Scientist: The target is a bacterial RelE/ParE family toxin from a type II toxin-antitoxin system.

Its sequence is: MEIRRYTTASGRCPVDEYLDRLQKEERAEVIAVLESLSREGLKTPLVSMRHIDGKLWELRISRTRIFYVVVFGNAMVLLHAYKKQGQKAPHGKIRTALQRMADALT

The starting antibody Fv, numbered sequentially along each chain, is: VH: EVQLVQSGAEVKKPGSSVKVSCKASGYTSSIAADSWVRQAPGQGLEWMGEIIPSIGTTYYAQKFQGRVTITADESTSTAYMELSSLRSEDTAVYYCAREDFSAVSLTYWGQGTLVTVSS VL: NFMLTQPHSVSESPGKTVTISCTRSSGNIGDYSVQWYQQRPGSAPTTVIYRNKHRPSGVPDRFSGSIDSSSNSASLTISGLKTEDEADYYCQSSDDDSSYVVFGGGTKLTVL

Backbone model:
Amino acid sequence: MEIRRYTTASGRCPVDEYLDRLQKEERAEVIAVLESLSREGLKTPLVSMRHIDGKLWELRISRTRIFYVVVFGNAMVLLHAYKKQGQKAPHGKIRTALQRMADALT
Amino acid sequence: EVQLVQSGAEVKKPGSSVKVSCKASGYTSSIAADSWVRQAPGQGLEWMGEIIPSIGTTYYAQKFQGRVTITADESTSTAYMELSSLRSEDTAVYYCAREDFSAVSLTYWGQGTLVTVSS
Amino acid sequence: NFMLTQPHSVSESPGKTVTISCTRSSGNIGDYSVQWYQQRPGSAPTTVIYRNKHRPSGVPDRFSGSIDSSSNSASLTISGLKTEDEADYYCQSSDDDSSYVVFGGGTKLTVL
Repeated sequence: MEIRRYTTASGRCPVDEYLDRLQKEERAEVIAVLESLSREGLKTPLVSMRHIDGKLWELRISRTRIFYVVVFGNAMVLLHAYKKQGQKAPHGKIRTALQRMADALT
Repeated sequence: EVQLVQSGAEVKKPGSSVKVSCKASGYTSSIAADSWVRQAPGQGLEWMGEIIPSIGTTYYAQKFQGRVTITADESTSTAYMELSSLRSEDTAVYYCAREDFSAVSLTYWGQGTLVTVSS
Repeated sequence: NFMLTQPHSVSESPGKTVTISCTRSSGNIGDYSVQWYQQRPGSAPTTVIYRNKHRPSGVPDRFSGSIDSSSNSASLTISGLKTEDEADYYCQSSDDDSSYVVFGGGTKLTVL
């Protein structure tokens, strides 16, 4: 499975910026799961996933949440990441992920 | 093509509430947000809040938190905005607007509903 | 929270080019999509630019949008000005954390 990261119009990668802000141990855990996804695909036992809406899904890795979409050619595009702080995904995080998904699919 | 048709103009007294409806017709294939935007006479656009009907989540601008309630009825393709504890400064044209997330814009706008709050 | 600052008014002659600026007070302008709306008197706004630079169907190619990260601003450029371009123009953006939609204060374009 190819793992791609959404980039903004200015060339920033918001998911990588999120990962850079994590403590070393937490970042290593997330990276290890992403590497397992790349090698083994969605069947890897290291990943938990949740359907959000339409083609939008969420990876759940400890307290990290990563919105993604699977695109043609068996590629996963990582759209938006946040740290879980409540019981429900925040409205604004979902909204941003939906906007980026729409951009990535065009 | 999506069209948004809003309920008619209203005259309200201070302290009362108003509920404006916005009926969508036409087809959209993408997830959308229904936003409410107001414009006081001679003033700019002011975002009030939104709902994503497919998920049911809402978000309100801090200025209106506690006074505004936004709902959607998917069976009738109608969104509602209710503003309570009206004051004279709430006199404005109230627009519904639909954000098509594929366009990332408030792509479709209703015709506007004038709400006049007279003391 | 953040603000979008626009000039209050701009004017230019028919056939000329005008640029309307939209400066973001905090956060990087390039990280969040910028939209531009045109509003004629008595009418609802209509989109002229979305996602920084894209035109909806029916918007002429003399309307263009751009981003300048160094000044933290967006620009709407209208070339070949026509009298029907006289309107109010609003920029709009958001952020990741609150889904808070922010409009600029609006710019009145006069075509003389």

Where is the site?

Colleague: It centres on a target helix carrying H91, R95, L98 and Q99, flanked by strand residue D53 and a loop around R12. Structures and binding changes alike come from a model's assessment of predicted interfaces, not from measurement.

Scientist: Heavy E50, in CDR-H2, hydrogen-bonds to target H91 and forms a salt bridge with R95. What does E50S do?

Colleague: It gives a predicted loss, so the starting design remains our template. No reliable pose emerges, but serine presumably lacks the reach and charge to hold both partners.

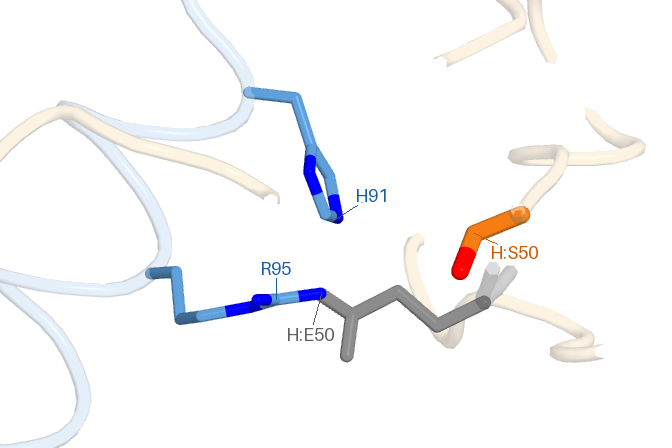
Heavy E50S is shown with target H91 and R95, with the old side chain gray, the new orange and target residues blue. Here and below, any dashes link polar atoms that lie close in one sampled model; the discussion ignores those that don't recur across predictions.

Scientist: Light D31, in CDR-L1, pairs with target R12, while light V101, in CDR-L3, grazes R95. What about D31Q with V101Y?

Colleague: Predicted binding is about level, and the template stays. Tyrosine hydrogen-bonds to target R95 while glutamine gives up the salt bridge, so the effects may cancel.

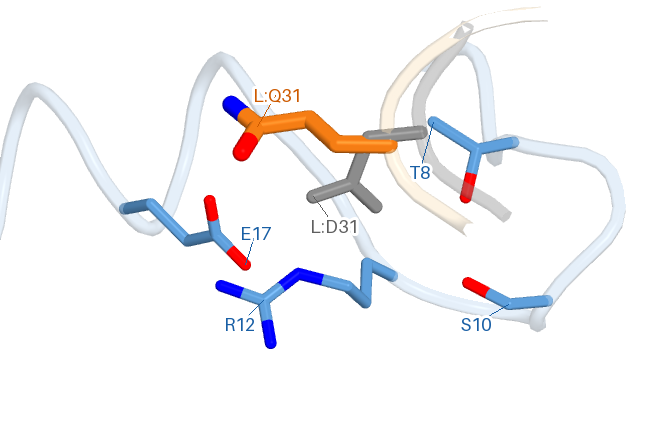
Light D31Q is shown with target T8, S10, R12 and E17.

Scientist: Heavy I31, in CDR-H1, rests against target D53 and L98, and heavy T57, in CDR-H2, hydrogen-bonds to H91. How do I31D and T57S fare?

Colleague: They bring a predicted gain and enter the template. Serine keeps that bond and adds one through its backbone, while heavy I55 and light Y100 pick up packing. This may outweigh placing aspartate near the like-charged target D53, though the step cannot separate the substitutions.

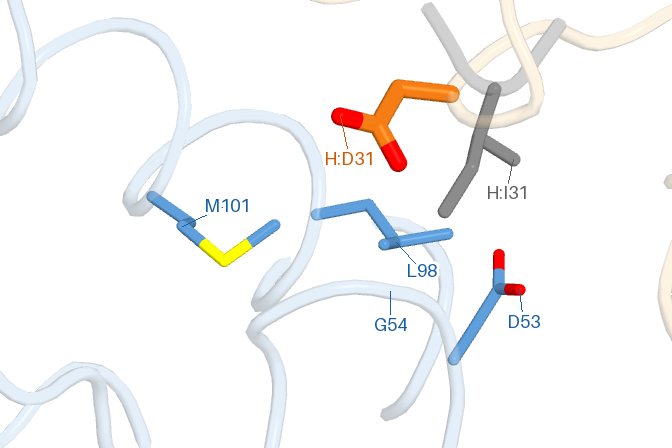
Heavy I31D is shown with target D53, G54, L98 and M101.

Scientist: Heavy D31 now sits near target D53, and heavy I55, in CDR-H2, touches D53 and I94. Suppose we combine D31I and I55F?

Colleague: The result is a predicted loss. Isoleucine meets target D53 and phenylalanine meets I94, but the pose shifts and heavy S54 loses its hydrogen bond to D53. The added bulk may displace the loops.

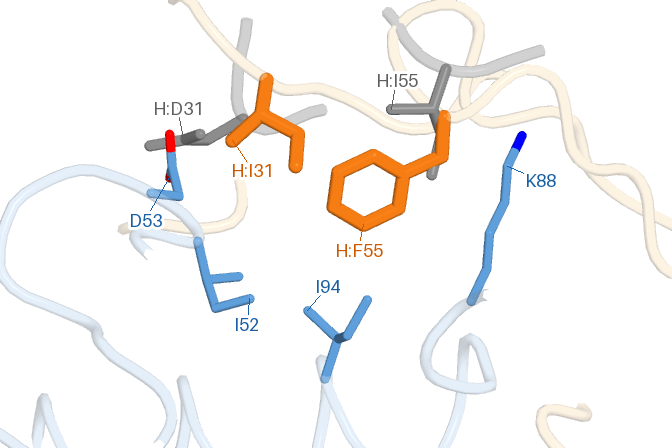
Heavy I55F and D31I are shown with target I52, D53, K88 and I94, with the old binder laid onto the new pose.

Scientist: Heavy E99, in CDR-H3, forms a salt bridge with target R95 and hydrogen-bonds to Q99. What about E99Y, plus heavy D31E beside target D53?

Colleague: Little changes in the prediction, so neither is kept. Glutamate only brushes target M101. Tyrosine lies against R95 and Q99 and retains the hydrogen bond, perhaps compensating for the missing charge.

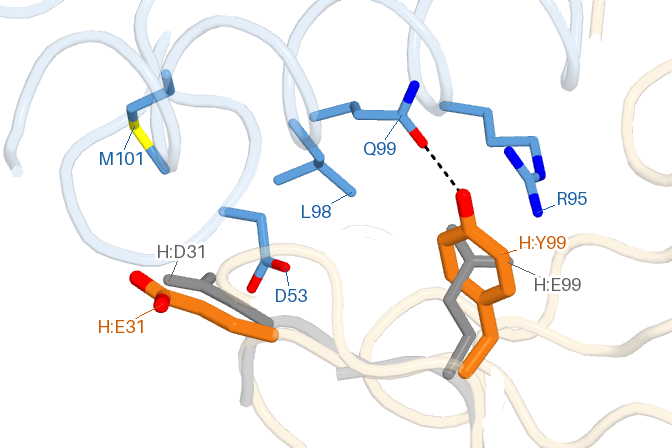
Heavy E99Y and D31E are shown with target D53, R95, L98, Q99 and M101.

Scientist: Heavy V104, in CDR-H3, contacts target Q99, and light D31 engages S10 and R12. What follows from heavy V104T with light D31W?

Colleague: The pair is roughly neutral in the model, leaving the template alone. Threonine grazes target Q99 and tryptophan finds no lasting partner. The contacts don't explain why this costs so little.

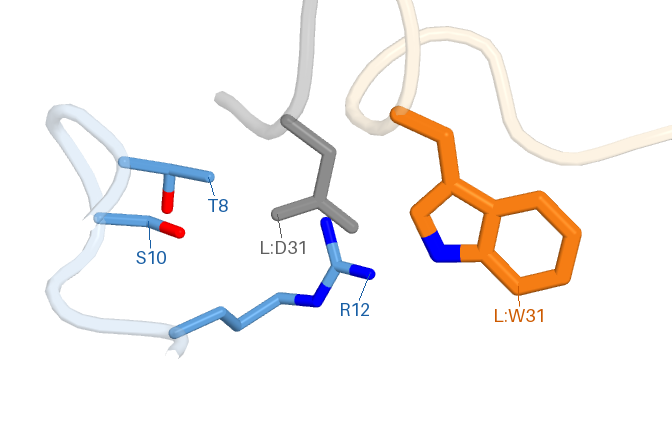
Light D31W is shown with target T8, S10 and R12.

Scientist: Heavy F101, in CDR-H3, lies across target R95, L98 and Q99. What if heavy F101E accompanies light D31T, at the position facing S10 and R12?

Colleague: A large loss is predicted, with no dependable pose. Since other light D31 replacements appear tolerated, the likelier cause is trading an aromatic ring for a charge beside hydrophobic target L98, though that substitution isn't isolated.

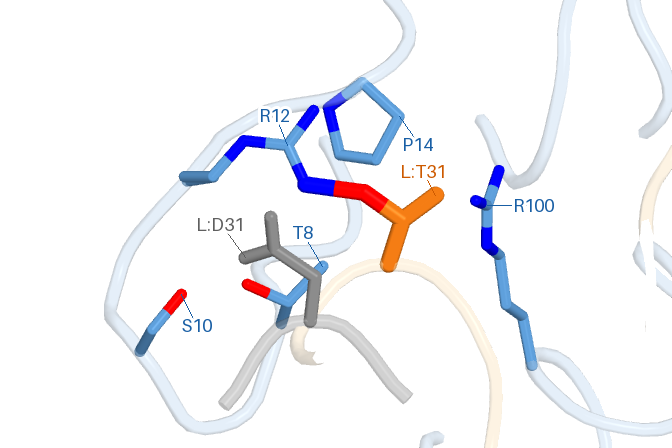
Light D31T is shown with target T8, S10, R12, P14 and R100.

Scientist: Heavy S54, in CDR-H2, hydrogen-bonds to target D53, and light G30, in CDR-L1, shares a backbone bond with S10. How about S54Y and G30L?

Colleague: Together they produce a predicted loss. Both new residues merely skim the target, and both bonds vanish. Small residues probably allow a closer approach at one or both positions.

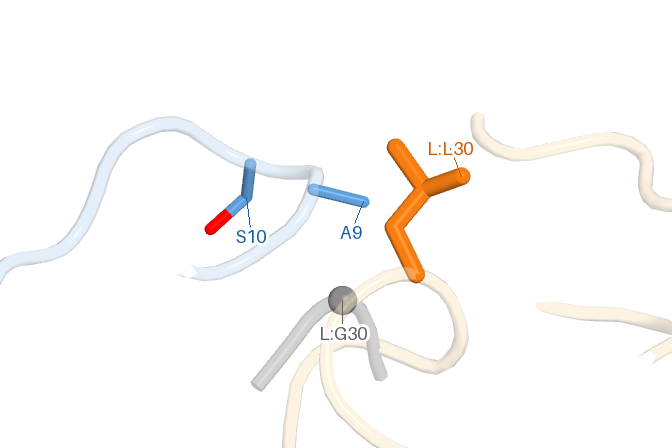
Light G30L is shown with target A9 and S10.

Scientist: Light Y100, in CDR-L3, touches target H91, G92 and R95 and hydrogen-bonds to the G92 backbone. What does Y100V do?

Colleague: It yields a large predicted gain and joins the template. Valine still contacts target H91 and R95, while light D96 gains a hydrogen bond to target H80 and the light D31 backbone gains one to R100. A compact side chain may let neighbouring loops settle better.

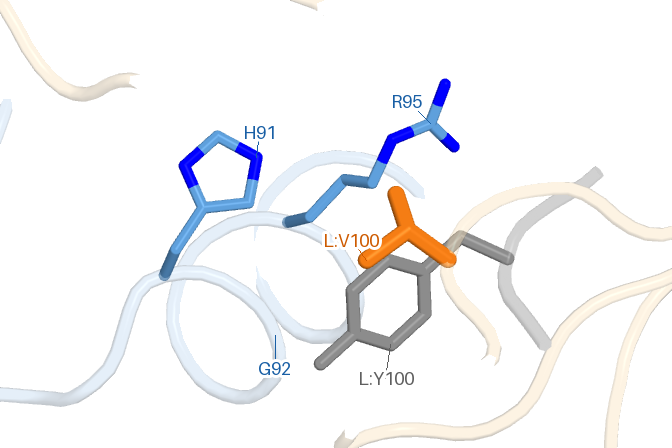
Light Y100V is shown with target H91, G92 and R95.

Scientist: Light Y32, in CDR-L1, lightly touches target T96 and R100. And Y32L?

Colleague: That comes out as a predicted loss. Leucine has no stable contact, and the backbone bonds from light D31 to target R100 and light D96 to K93 disappear. The ring may support those neighbours.

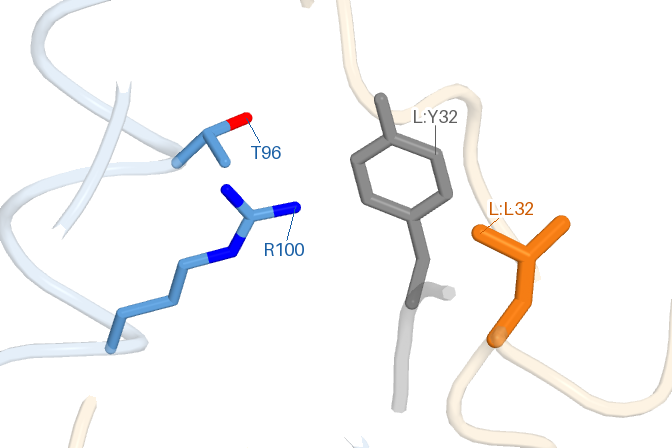
Light Y32L is shown with target T96 and R100.

Scientist: Heavy I55 sits against target D53 and I94, whereas light H54, in CDR-L2, has no regular partner. What about heavy I55F with light H54F?

Colleague: The predicted loss is large. Heavy F55 adds contact with target I52, light F54 stays unengaged, and light V100 leaves H91. These contacts hardly explain the size. Both steps containing I55F lose, suggesting a poor fit, but neither tests it alone.

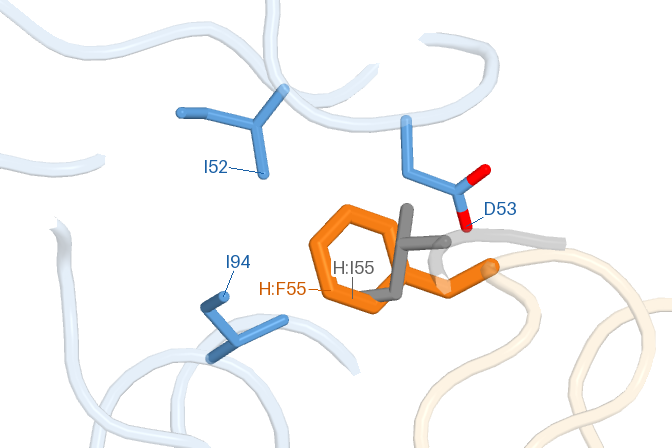
Heavy I55F is shown with target I52, D53 and I94.

Scientist: Light V100 leans on target H91 and R95. How does V100D compare?

Colleague: The model predicts a loss, so valine stays. Aspartate makes no lasting contact despite the nearby arginine, and light-chain hydrogen bonds to target A9, H80 and R100 go. It may prefer water to this surface.

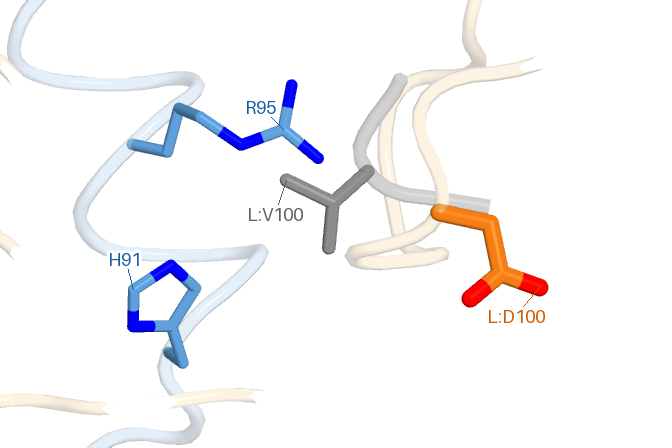
Light V100D is shown with target H91 and R95.

Scientist: Light N28, in CDR-L1, touches target R12. What happens with N28Q?

Colleague: Predicted binding is essentially unchanged, and asparagine stays. Glutamine makes the same contact, suggesting room for either amide.

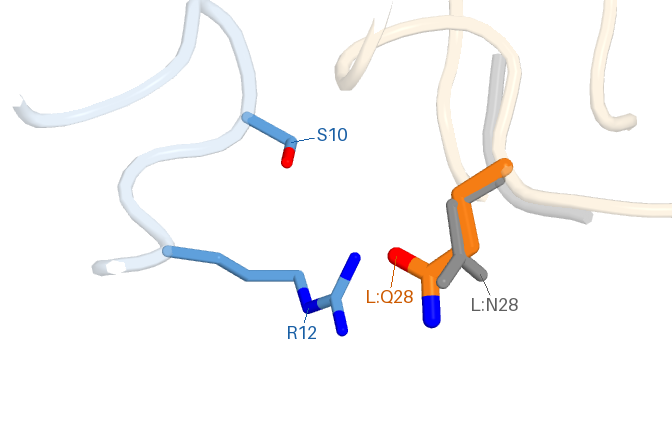
Light N28Q is shown with target S10 and R12.

Scientist: Heavy D31 still lies close to target D53. What does D31I do alone?

Colleague: It causes a large predicted loss. Isoleucine contacts target I52 and D53 and makes a backbone hydrogen bond to D53. However, heavy I55 leaves D53, and light D96 loses its backbone bond to K93 and contact with T96. Local packing seems to come at the wider interface's expense.

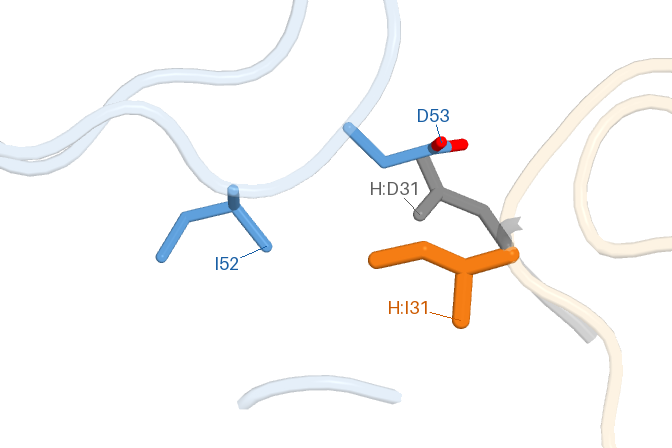
Heavy D31I is shown with target I52 and D53, with the old binder laid onto the new pose.

Scientist: Heavy I52, in CDR-H2, rests against target H91. What about I52T?

Colleague: This step registers a predicted loss. Threonine adds a hydrogen bond to H91, but the pose moves, heavy E50 loses packing against target H91 and R95, and heavy S54 releases D53. Isoleucine's shape probably helps seat the loop.

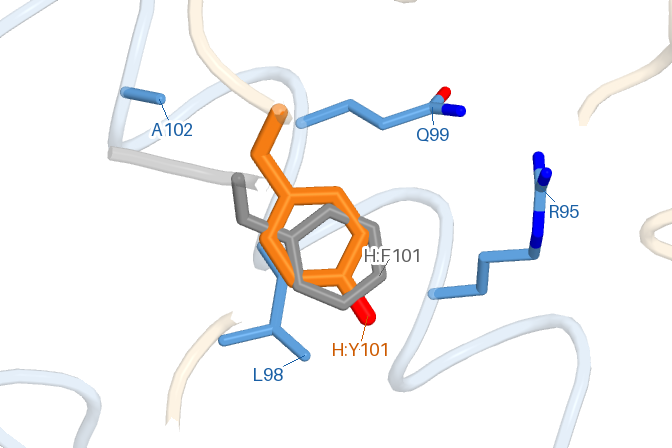
Heavy I52T is shown with target H91, with the old binder laid onto the new pose.

Scientist: Heavy D31 faces target D53, while heavy G56, in CDR-H2, has no consistent contact. How do D31S and G56D fare?

Colleague: A gain is predicted, and both enter the template. Serine hydrogen-bonds to target D53, the new aspartate just reaches K88, and light R51 gains a bond to T106. Replacing repulsion with a hydrogen bond is a plausible reason, although either substitution could contribute.

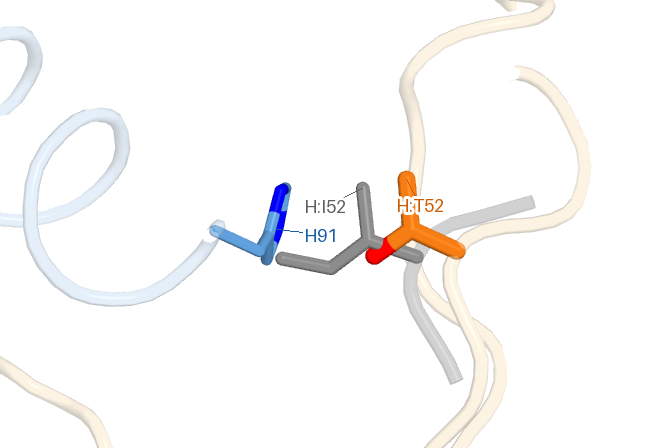
Heavy D31S is shown with target D53, G54, L98 and M101.

Scientist: Heavy S31 bonds to target D53, and heavy F101 spans R95, L98 and Q99. What about S31I with F101Y?

Colleague: Before that, the order needs correcting: heavy F101Y alone also comes between D31I and I52T, so the account should read as follows.

Scientist: The target is a bacterial toxin, as above; what does that lone F101Y step show?

Colleague: It is a predicted loss against the template of that point. Tyrosine keeps target L98 and Q99 but leaves R95, perhaps because its hydroxyl repositions the ring.

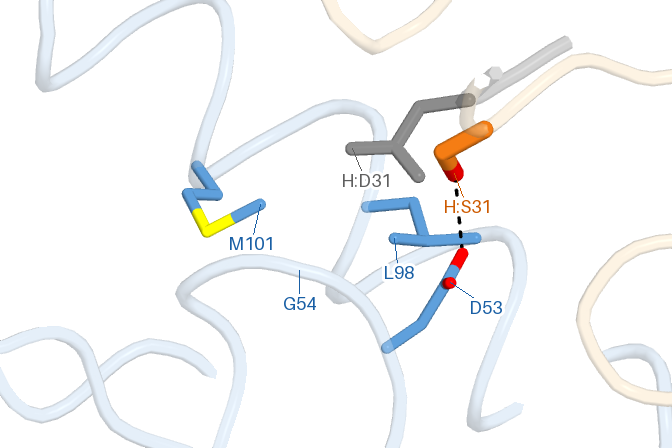
Heavy D31S is shown with target D53, G54, L98 and M101.

Scientist: And heavy S31I with F101Y, against the current template?

Colleague: That too is a predicted loss. Isoleucine touches target D53, G54 and L98 without serine's hydrogen bond. Tyrosine again misses R95, which also loses heavy E50's packing and heavy E99's salt bridge, so a looser hold on that arginine may contribute.

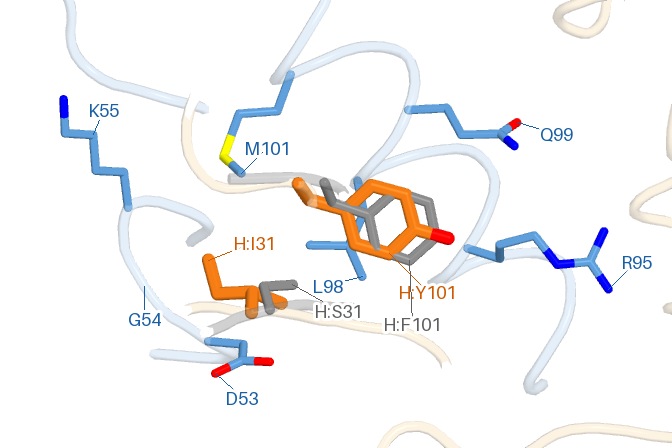
Heavy F101Y and S31I are shown with target D53, R95, L98 and Q99.

Scientist: Which design is best overall?

Colleague: The one carrying heavy I31S, G56D and T57S with light Y100V, a large predicted gain over the start: VH: EVQLVQSGAEVKKPGSSVKVSCKASGYTSSSAADSWVRQAPGQGLEWMGEIIPSIDSTYYAQKFQGRVTITADESTSTAYMELSSLRSEDTAVYYCAREDFSAVSLTYWGQGTLVTVSS VL: NFMLTQPHSVSESPGKTVTISCTRSSGNIGDYSVQWYQQRPGSAPTTVIYRNKHRPSGVPDRFSGSIDSSSNSASLTISGLKTEDEADYYCQSSDDDSSVVVFGGGTKLTVL

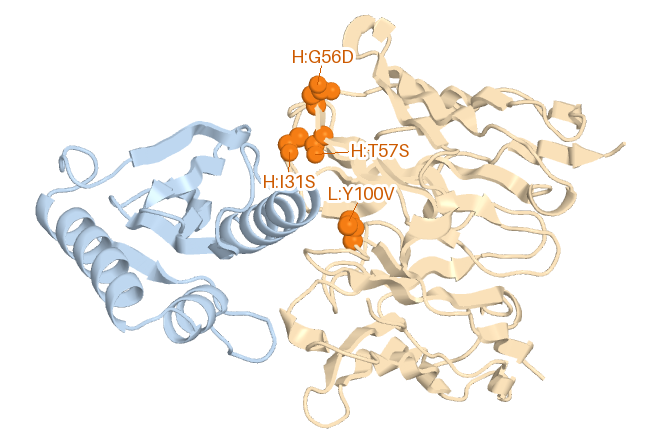
The whole complex is shown with the target pale blue, the binder pale orange and side chains differing from the start as orange spheres.

Scientist: What does this target want from a binder?

Colleague: The predictions favor heavy E50 and E99 as acidic partners for target R95, heavy F101 across the helix, and heavy I52, S57 and Y59 around H91. Near target D53 they favor small hydrogen-bond donors at heavy 31 and 54. In the light chain they favor compact, nonpolar V100 and aromatic Y32, with D31, R51 and D96 pairing with target R12, D103 and K93. They disfavor isoleucine at heavy 31, tyrosine at heavy 101, aspartate at light 100 and, less certainly, charge at heavy 101 or bulky rings at heavy 54 and 55.